User: The target is a DUF4143 domain-containing protein from a Gammaproteobacteria bacterium.

Target sequence: MPRHILNWVHWRQDAYGDDLALHYFRDRDGREVDFVVTDRREPSLLVECKLSDGGPARGLKYLAGKFPKAEAWQIAATGRKRYKTPAGIRVAPAEVFLSGLV

Starting minibinder: QYEPLEPYSKSDKRVEKKLEKRFGSKVKIEIYRNKETGELRGVLYDKNGNVLAKDPINYEKDSEASIELAVLKFLIRQFLYIKFILKQ

This is the structural model for those sequences.
């Protein structure tokens, strides 16, 4: 990995300090969530980004199941669908996410 | 350190306008393309024009769809950093 990329990520995390952090999740099985915000090391917000409409990604379903108190969002750049799954995952256009509670 | 950057204007302006409305008094986000390599860079400025951060925008394929997704992820990352991490 280029040193510039590593320094940039580290700088942004350090600059905000203490109890909040931003992570990328990926495991060996290819489960992936683009953004995980933790509060005191507990996941509080999960965000998966897609280009278009689609059902919740399996990595997002996995993490939302493990951390049911975290808000879980799948957002789409070009999609228009907005709904909440029975498991509580919010599926929405990216601009809805940016205008909402987060 | 030198990059021959030019403005990149093909991103979805709806997301950029939401960020501007929400944070535009404190920060400005610009996306550039390196004229020699074609690589994208995202830059975060303070209100005075000082560079706060400068990041590559990596995409998996040289396609409009892949680039659009990468730009979205970059913009969401800036939003999350500003909202939750910067505490502005």
């Amino acid at each position: 990995m280029p040193r510039h990329i590593l320094n940039w990520v580290h700088w942004r995390q350090d600059a905000y300090g203490d109890d909040l952090a931003l992570h990328y999740f990926r495991d060996r099985d290819g489960r992936e969530v683009d953004f995980v915000v933790t509060d005191r090391r507990e996941p509080s917000l999960l965000v998966e980004c897609k280009l278009s409409d689609g059902g919740p990604a399996r990595g997002l379903k996995y993490l939302a199941g493990k951390f049911p108190k975290a808000e879980a969002w799948q957002i789409a750049a070009t999609g228009r669908k907005r709904y909440k799954t029975p498991a509580g995952i919010r599926v929405a256009p990216a601009e809805v996410f940016l205008s909402g509670l987060v | 350190q030198y990059e021959p950057l030019e403005p990149y204007s093909k991103s979805d302006k709806r997301v950029e306008k939401k960020l501007e409305k929400r944070f535009g008094s404190k920060v400005k986000i610009e996306i550039y393309r390196n004229k020699e390599t074609g690589e994208l860079r995202g830059v975060l400025y303070d209100k005075n024009g000082n560079v706060l951060a400068k990041d590559p925008i990596n995409y998996e394929k040289d396609s409009e769809a892949s680039i659009e997704l990468a730009v979205l992820k970059f913009l969401i990352r800036q939003f999350l950093y500003i909202k939750f991490i910067l505490k502005q």

Reply: Nothing here is measured: the structures and all changes in binding are a model's predictions.

User: With the starting design as the template, the first candidate is D55P. Binder D55 sits in a strand and forms a salt bridge with target R12. What happens?

Reply: It is predicted to bind much more weakly, and the model cannot place it reliably on the target. Proline cannot form the salt bridge and lacks the backbone NH used in strand pairing, so both the interface and the fold may suffer.

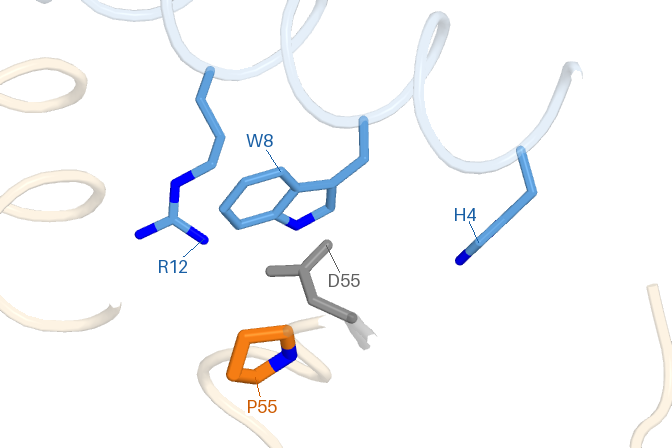
D55P, laid onto the template's pose near target H4, W8 and R12, with the old side chain gray, the new one orange and target residues blue. In every panel, a dashed line is a polar contact in that particular model; the discussion ignores those that don't recur across predictions.

User: What about E68S? Binder E68, in the second helix, rests against target L51.

Reply: The prediction is weaker binding. Serine only grazes L51, and the binder moves, separating its R14 from target E95 and its V15 from target L98. Glutamate's longer carbon chain probably gives the leucine a surface that serine cannot.

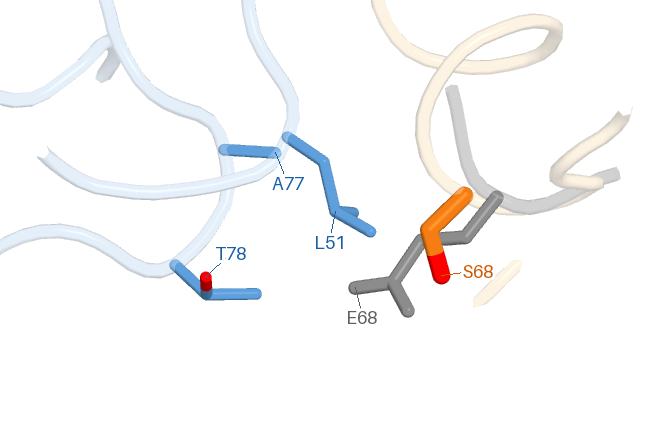
E68S beside target L51, A77 and T78.

User: Next is K73W/L80F, both in the second helix. K73 touches target C49 and forms a salt bridge with target D34, while L80 meets target F35.

Reply: This candidate is predicted to bind more weakly. W73 hydrogen-bonds to D34 and adds target Y24 and F35, while F80 gains target L22, V37, L45 and L101. But the binder repositions: its R14 leaves target E95, and its I76 leaves target I75 and F97. Added bulk or the lost charge pair may outweigh the gains, though the edits cannot be separated.

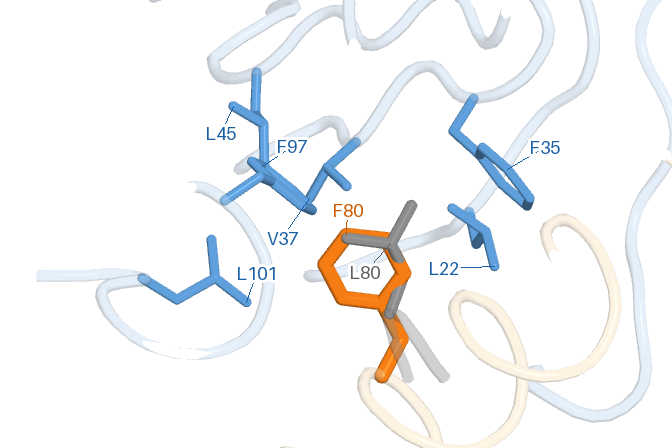
L80F among target L22, F35, V37, L45, F97 and L101.

User: And A53L/K73F? A53 is a strand residue with no lasting target contact, and K73 again starts out against target D34 and C49.

Reply: Much weaker binding is predicted, with no dependable placement of the binder. Phenylalanine offers D34 neither a charge nor a hydrogen bond, a plausible cause, but the larger residue at binder position 53 could contribute too.

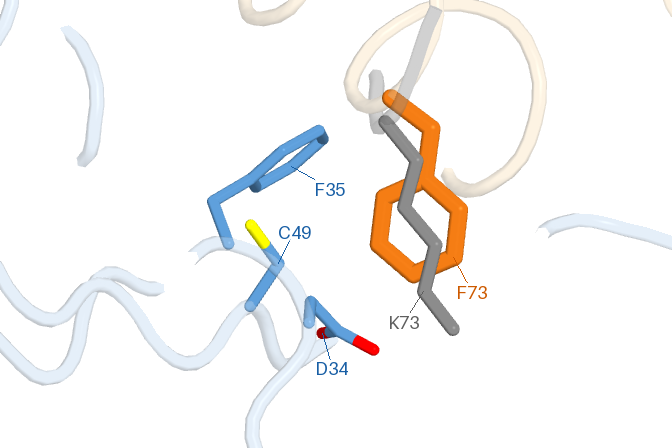
K73F near target D34, F35 and C49.

User: How does F79M/L86F fare? In the second helix, F79 lies against target F97, L98 and V102, and L86 just brushes target Y16.

Reply: It is expected to bind more weakly. M79 touches only target L98 and L101, and F86 finds no consistent partner. As the binder moves, its K18 gains target V102 but its V15 loses target L98. This hydrophobic patch may prefer a rigid ring to flexible methionine, although L86F could share responsibility.

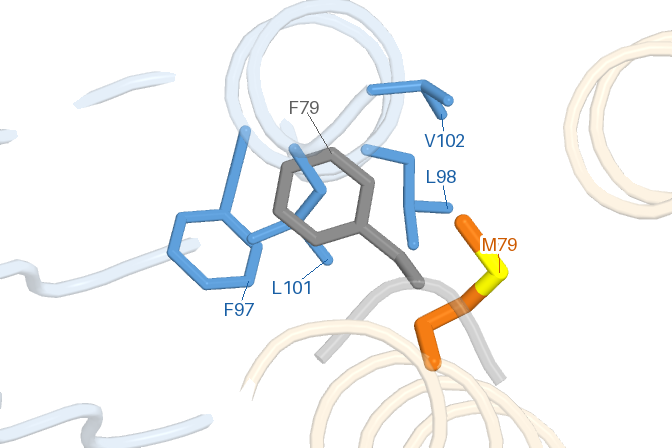
F79M with target F97, L98, L101 and V102.

User: What does K73E do on its own, replacing the lysine that touches target C49 and pairs with target D34?

Reply: The model predicts much weaker binding. E73 still meets C49, but it puts a negative charge beside D34, likely turning attraction into repulsion. Together with the tryptophan and phenylalanine candidates, this single edit suggests that the site wants a positive charge.

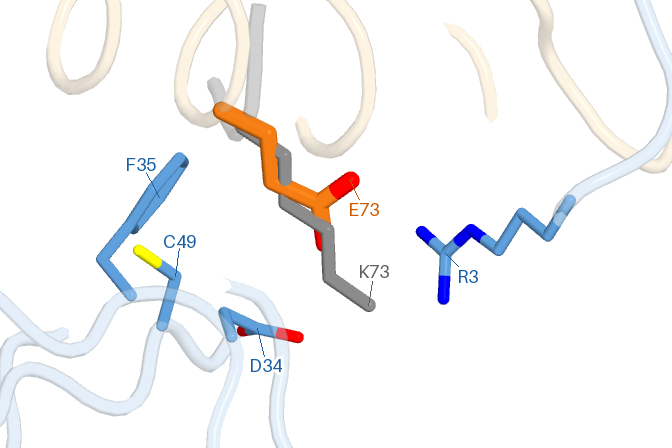
K73E near target R3, D34, F35 and C49.

User: In the first helix, binder K18 leans against target E95. What about K18N?

Reply: This one is predicted to bind more weakly. Asparagine still touches E95, while elsewhere binder R77 comes close to target R12, another positive charge. That repulsion, or the loss of lysine's length and charge near a glutamate, might account for it.

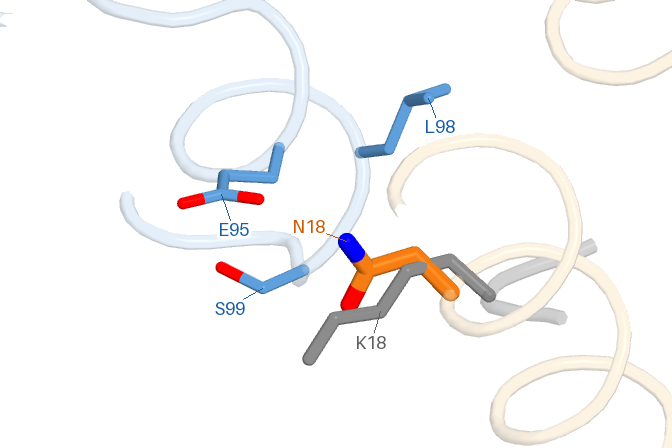
K18N beside target E95, L98 and S99.

User: And K18R, replacing that same lysine against target E95?

Reply: Weaker binding is predicted here too. Arginine holds no regular target contact, and the binder resettles, parting its R14, V15 and L69 from target E95, L98 and C49, respectively. Since both replacements fall short, lysine's slender, flexible shape may matter, and charge alone seems insufficient.

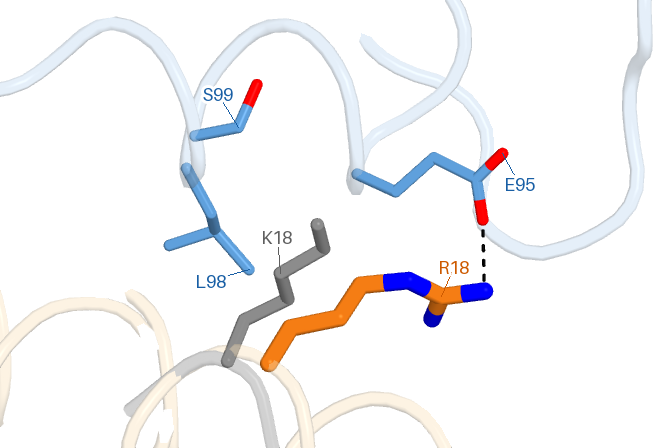
K18R beside target E95, L98 and S99.

User: Next is A53H/L86Q. Binder A53 has no persistent partner on the target, and L86 lightly touches target Y16.

Reply: The pair is predicted to bind more weakly. Neither new side chain engages the target consistently. Losing the faint Y16 contact explains little, so the cause is unclear.

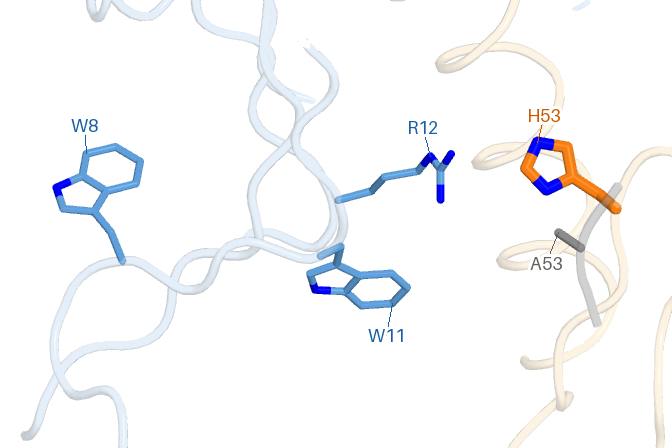
A53H near target W8, W11 and R12.

User: What about R22S/I85Y? Binder R22, in the first helix, skims target L98, S99, G100 and V102. I85, in the second, sits against target Y16 and L20.

Reply: Predicted binding is much weaker. S22 no longer reaches the target, Y85 keeps Y16 but loses L20, and the binder moves so that its V15 leaves target L98. Serine may be too short or tyrosine a poor fit, and this candidate cannot tell those apart.

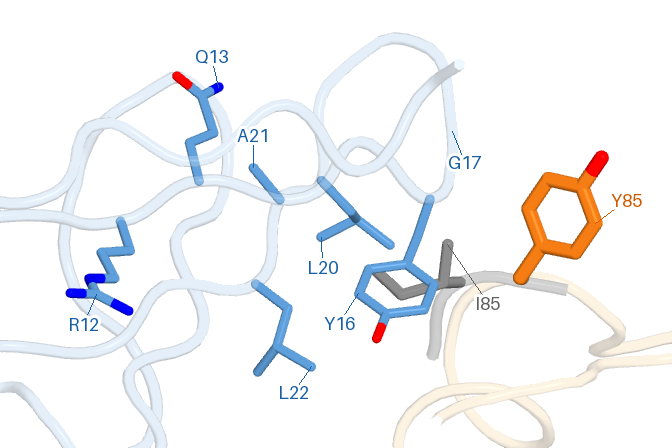
I85Y with target residues including Y16, L20, A21 and L22.

User: Binder Y81, in the second helix, contacts target R12 and Y16. What does Y81F do?

Reply: It is predicted to bind more tightly and becomes the template. F81 gives up both contacts and only grazes target L22, so the contacts do not explain the gain. Possibly the tyrosine hydroxyl is costly to shield from water here.

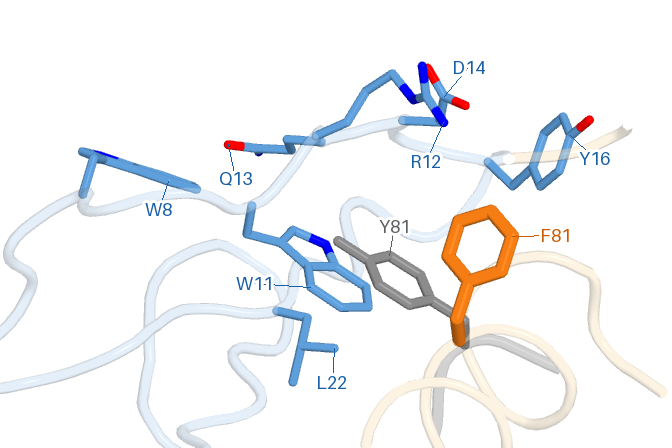
Y81F with target residues including R12, Y16 and L22.

User: On that template, what about R33I? Binder R33 is a strand residue that makes no sustained contact with the target.

Reply: The candidate is predicted to bind much more weakly. Isoleucine stays off the target too, yet the binder changes position. Its R14 loses a hydrogen bond to the backbone of target A77, and its L72 loses target C49. The effect looks indirect, perhaps acting through the binder's own structure.

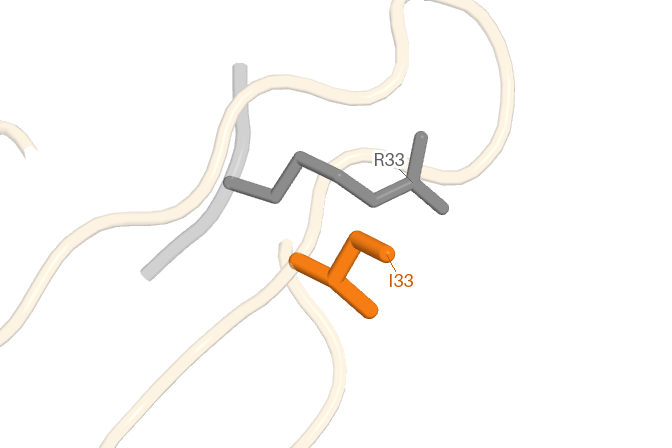
R33I, with no target residue close enough to draw.

User: Next is K87Y. This loop lysine near the binder's end touches target D18 and forms a salt bridge with it.

Reply: Predicted binding is about the same, so the template stays. Y87 has no regular target contact, which suggests the salt bridge contributes little. Charge pairs on flexible ends are often weak because water competes for them.

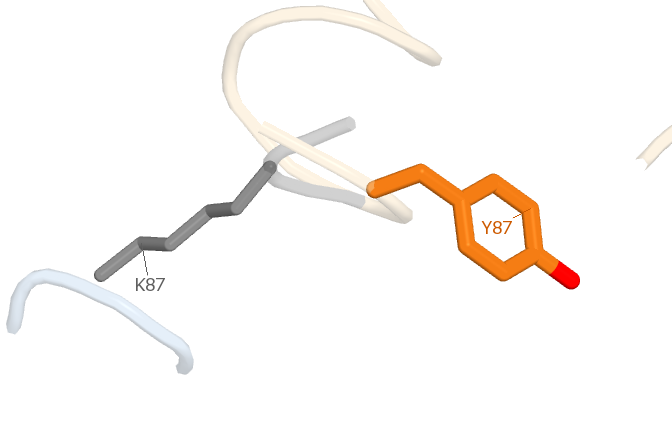
K87Y, with the old binder laid onto the new pose and no target residue close enough to draw.

User: And S63D/L72F? Binder S63 is in a loop with no firm target contact, while L72, in the second helix, touches target C49 and A77.

Reply: Tighter binding is predicted, and this becomes the template, with Y81F retained. F72 keeps both contacts and adds target K50, I75, A76 and A94, while binder L69 gains target L51. D63 stays clear of the target. The ring probably fills a largely hydrophobic pocket better than leucine, though neither edit appears alone to confirm its share.

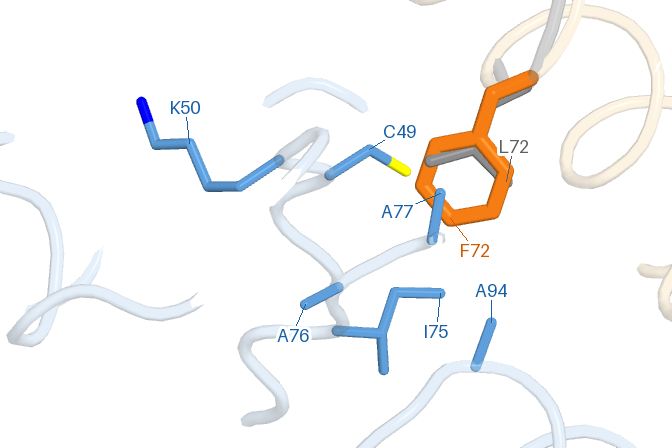
L72F among target C49, K50, I75, A76, A77 and A94.

User: What happens with N58S, at a binder loop position without a stable target contact?

Reply: The model predicts essentially unchanged binding, and the edit is not kept. Serine makes no contact either, as might be expected when one small polar residue replaces another away from the interface.

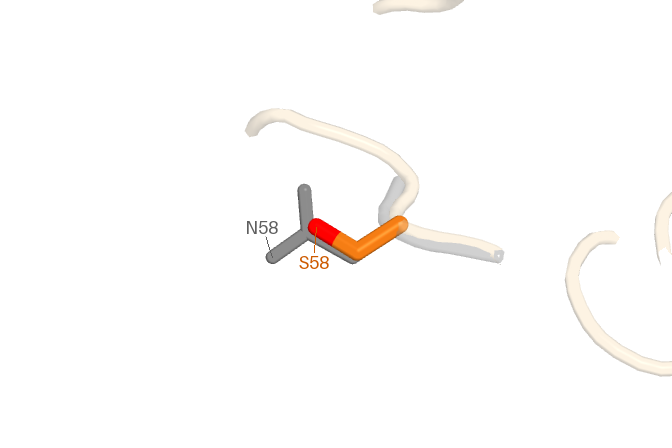
N58S, with no target residue near enough to show.

User: Binder A65, in the second helix, just reaches target L51. What about A65E?

Reply: It is predicted to bind about as tightly as the template, which remains in place. Glutamate makes fuller contact with L51, but any benefit may be offset by putting a charge near a hydrophobic side chain.

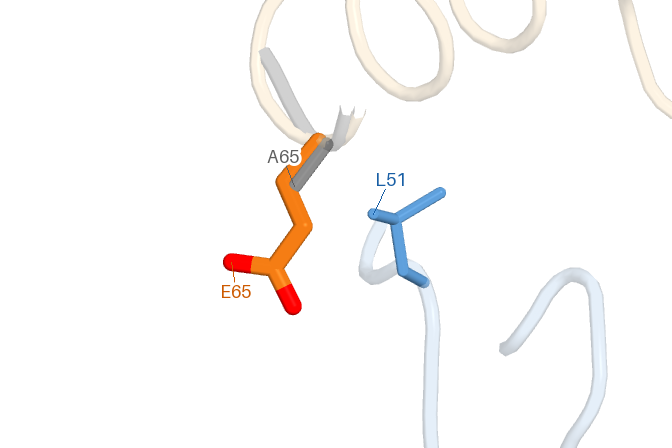
A65E beside target L51.

User: How about A70L/F79Y, both in the second helix? A70 has no lasting target contact, and F79 now lies against target F97 and L98.

Reply: This pair is expected to bind much more weakly. Y79 keeps both partners, and L70 gains none. The binder moves, bringing its Q88 against target L20 but breaking the hydrogen bond from its R22 to the backbone of target L98. The hydroxyl may suit this hydrophobic patch poorly, or L70 may crowd the binder's own fold.

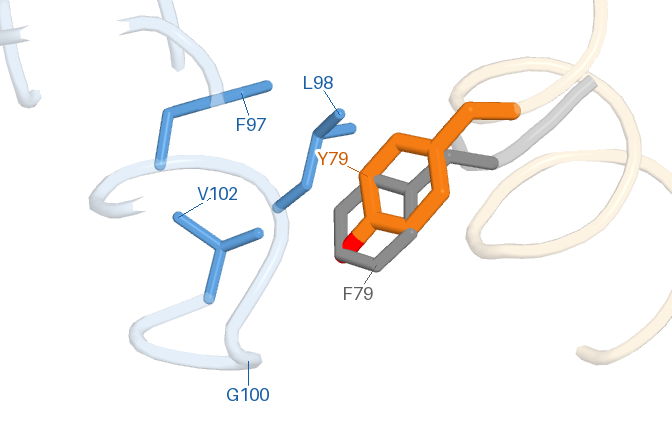
F79Y with target F97, L98, G100 and V102.

User: Binder R77, in the second helix, rests against target F35. What does R77A do?

Reply: No appreciable change in binding is predicted, and the template keeps its arginine. Alanine still touches F35, suggesting that the part of the side chain nearest the backbone supplies the useful contact.

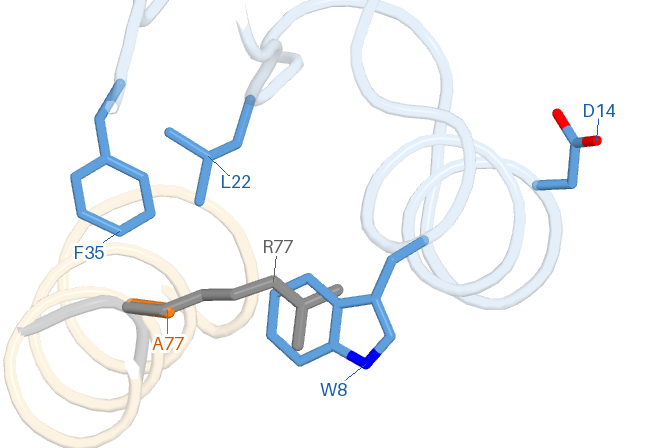
R77A near target W8, D14, L22 and F35.

User: Which design is best overall, and what does this target want?

Reply: The best carries S63D/L72F/Y81F. It is predicted to bind much more tightly than the starting design, with a confidently modelled interface.

Its sequence is: QYEPLEPYSKSDKRVEKKLEKRFGSKVKIEIYRNKETGELRGVLYDKNGNVLAKDPINYEKDDEASIELAVFKFLIRQFLFIKFILKQ

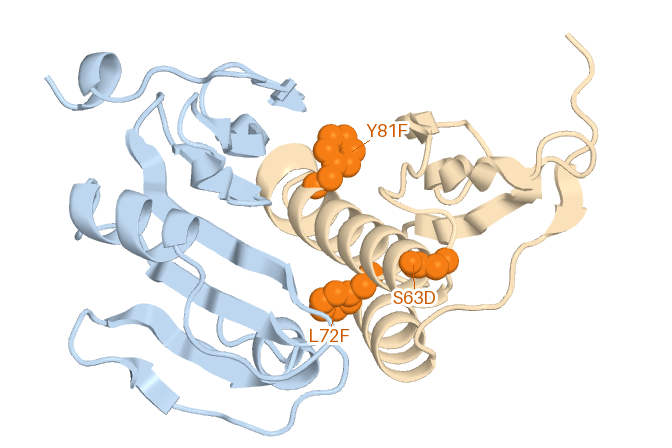
The final complex, with the target pale blue, the binder pale orange and side chains that differ from the start as orange spheres.

The predictions favor a second helix with a hydrophobic face. Binder F72 occupies the pocket around target C49, I75 and A94, and binder I76, F79 and L80 cover target F35, F97 and L98. Binder F84 meets target V37 and L45, and binder I85 meets target Y16 and L20. Support for these side chains comes from contacts and paired edits, whereas a single edit shows that position 81 prefers phenylalanine to tyrosine.

Among the binder's polar residues, the predictions favor K73 opposite target D34, E68 over a short serine against target L51, and lysine at position 18. The first helix also supplies R14 for target E95, and V15 and R22 for target L98. Binder positions 58, 65, 77 and 87 each tolerate the one edit tried.

The changes to avoid are a negative charge facing target D34, proline at binder position 55 and isoleucine in place of binder R33. Extra contacts alone do not ensure tighter predicted binding, and many unfavorable candidates move the binder enough to loosen its first helix's hold on the target.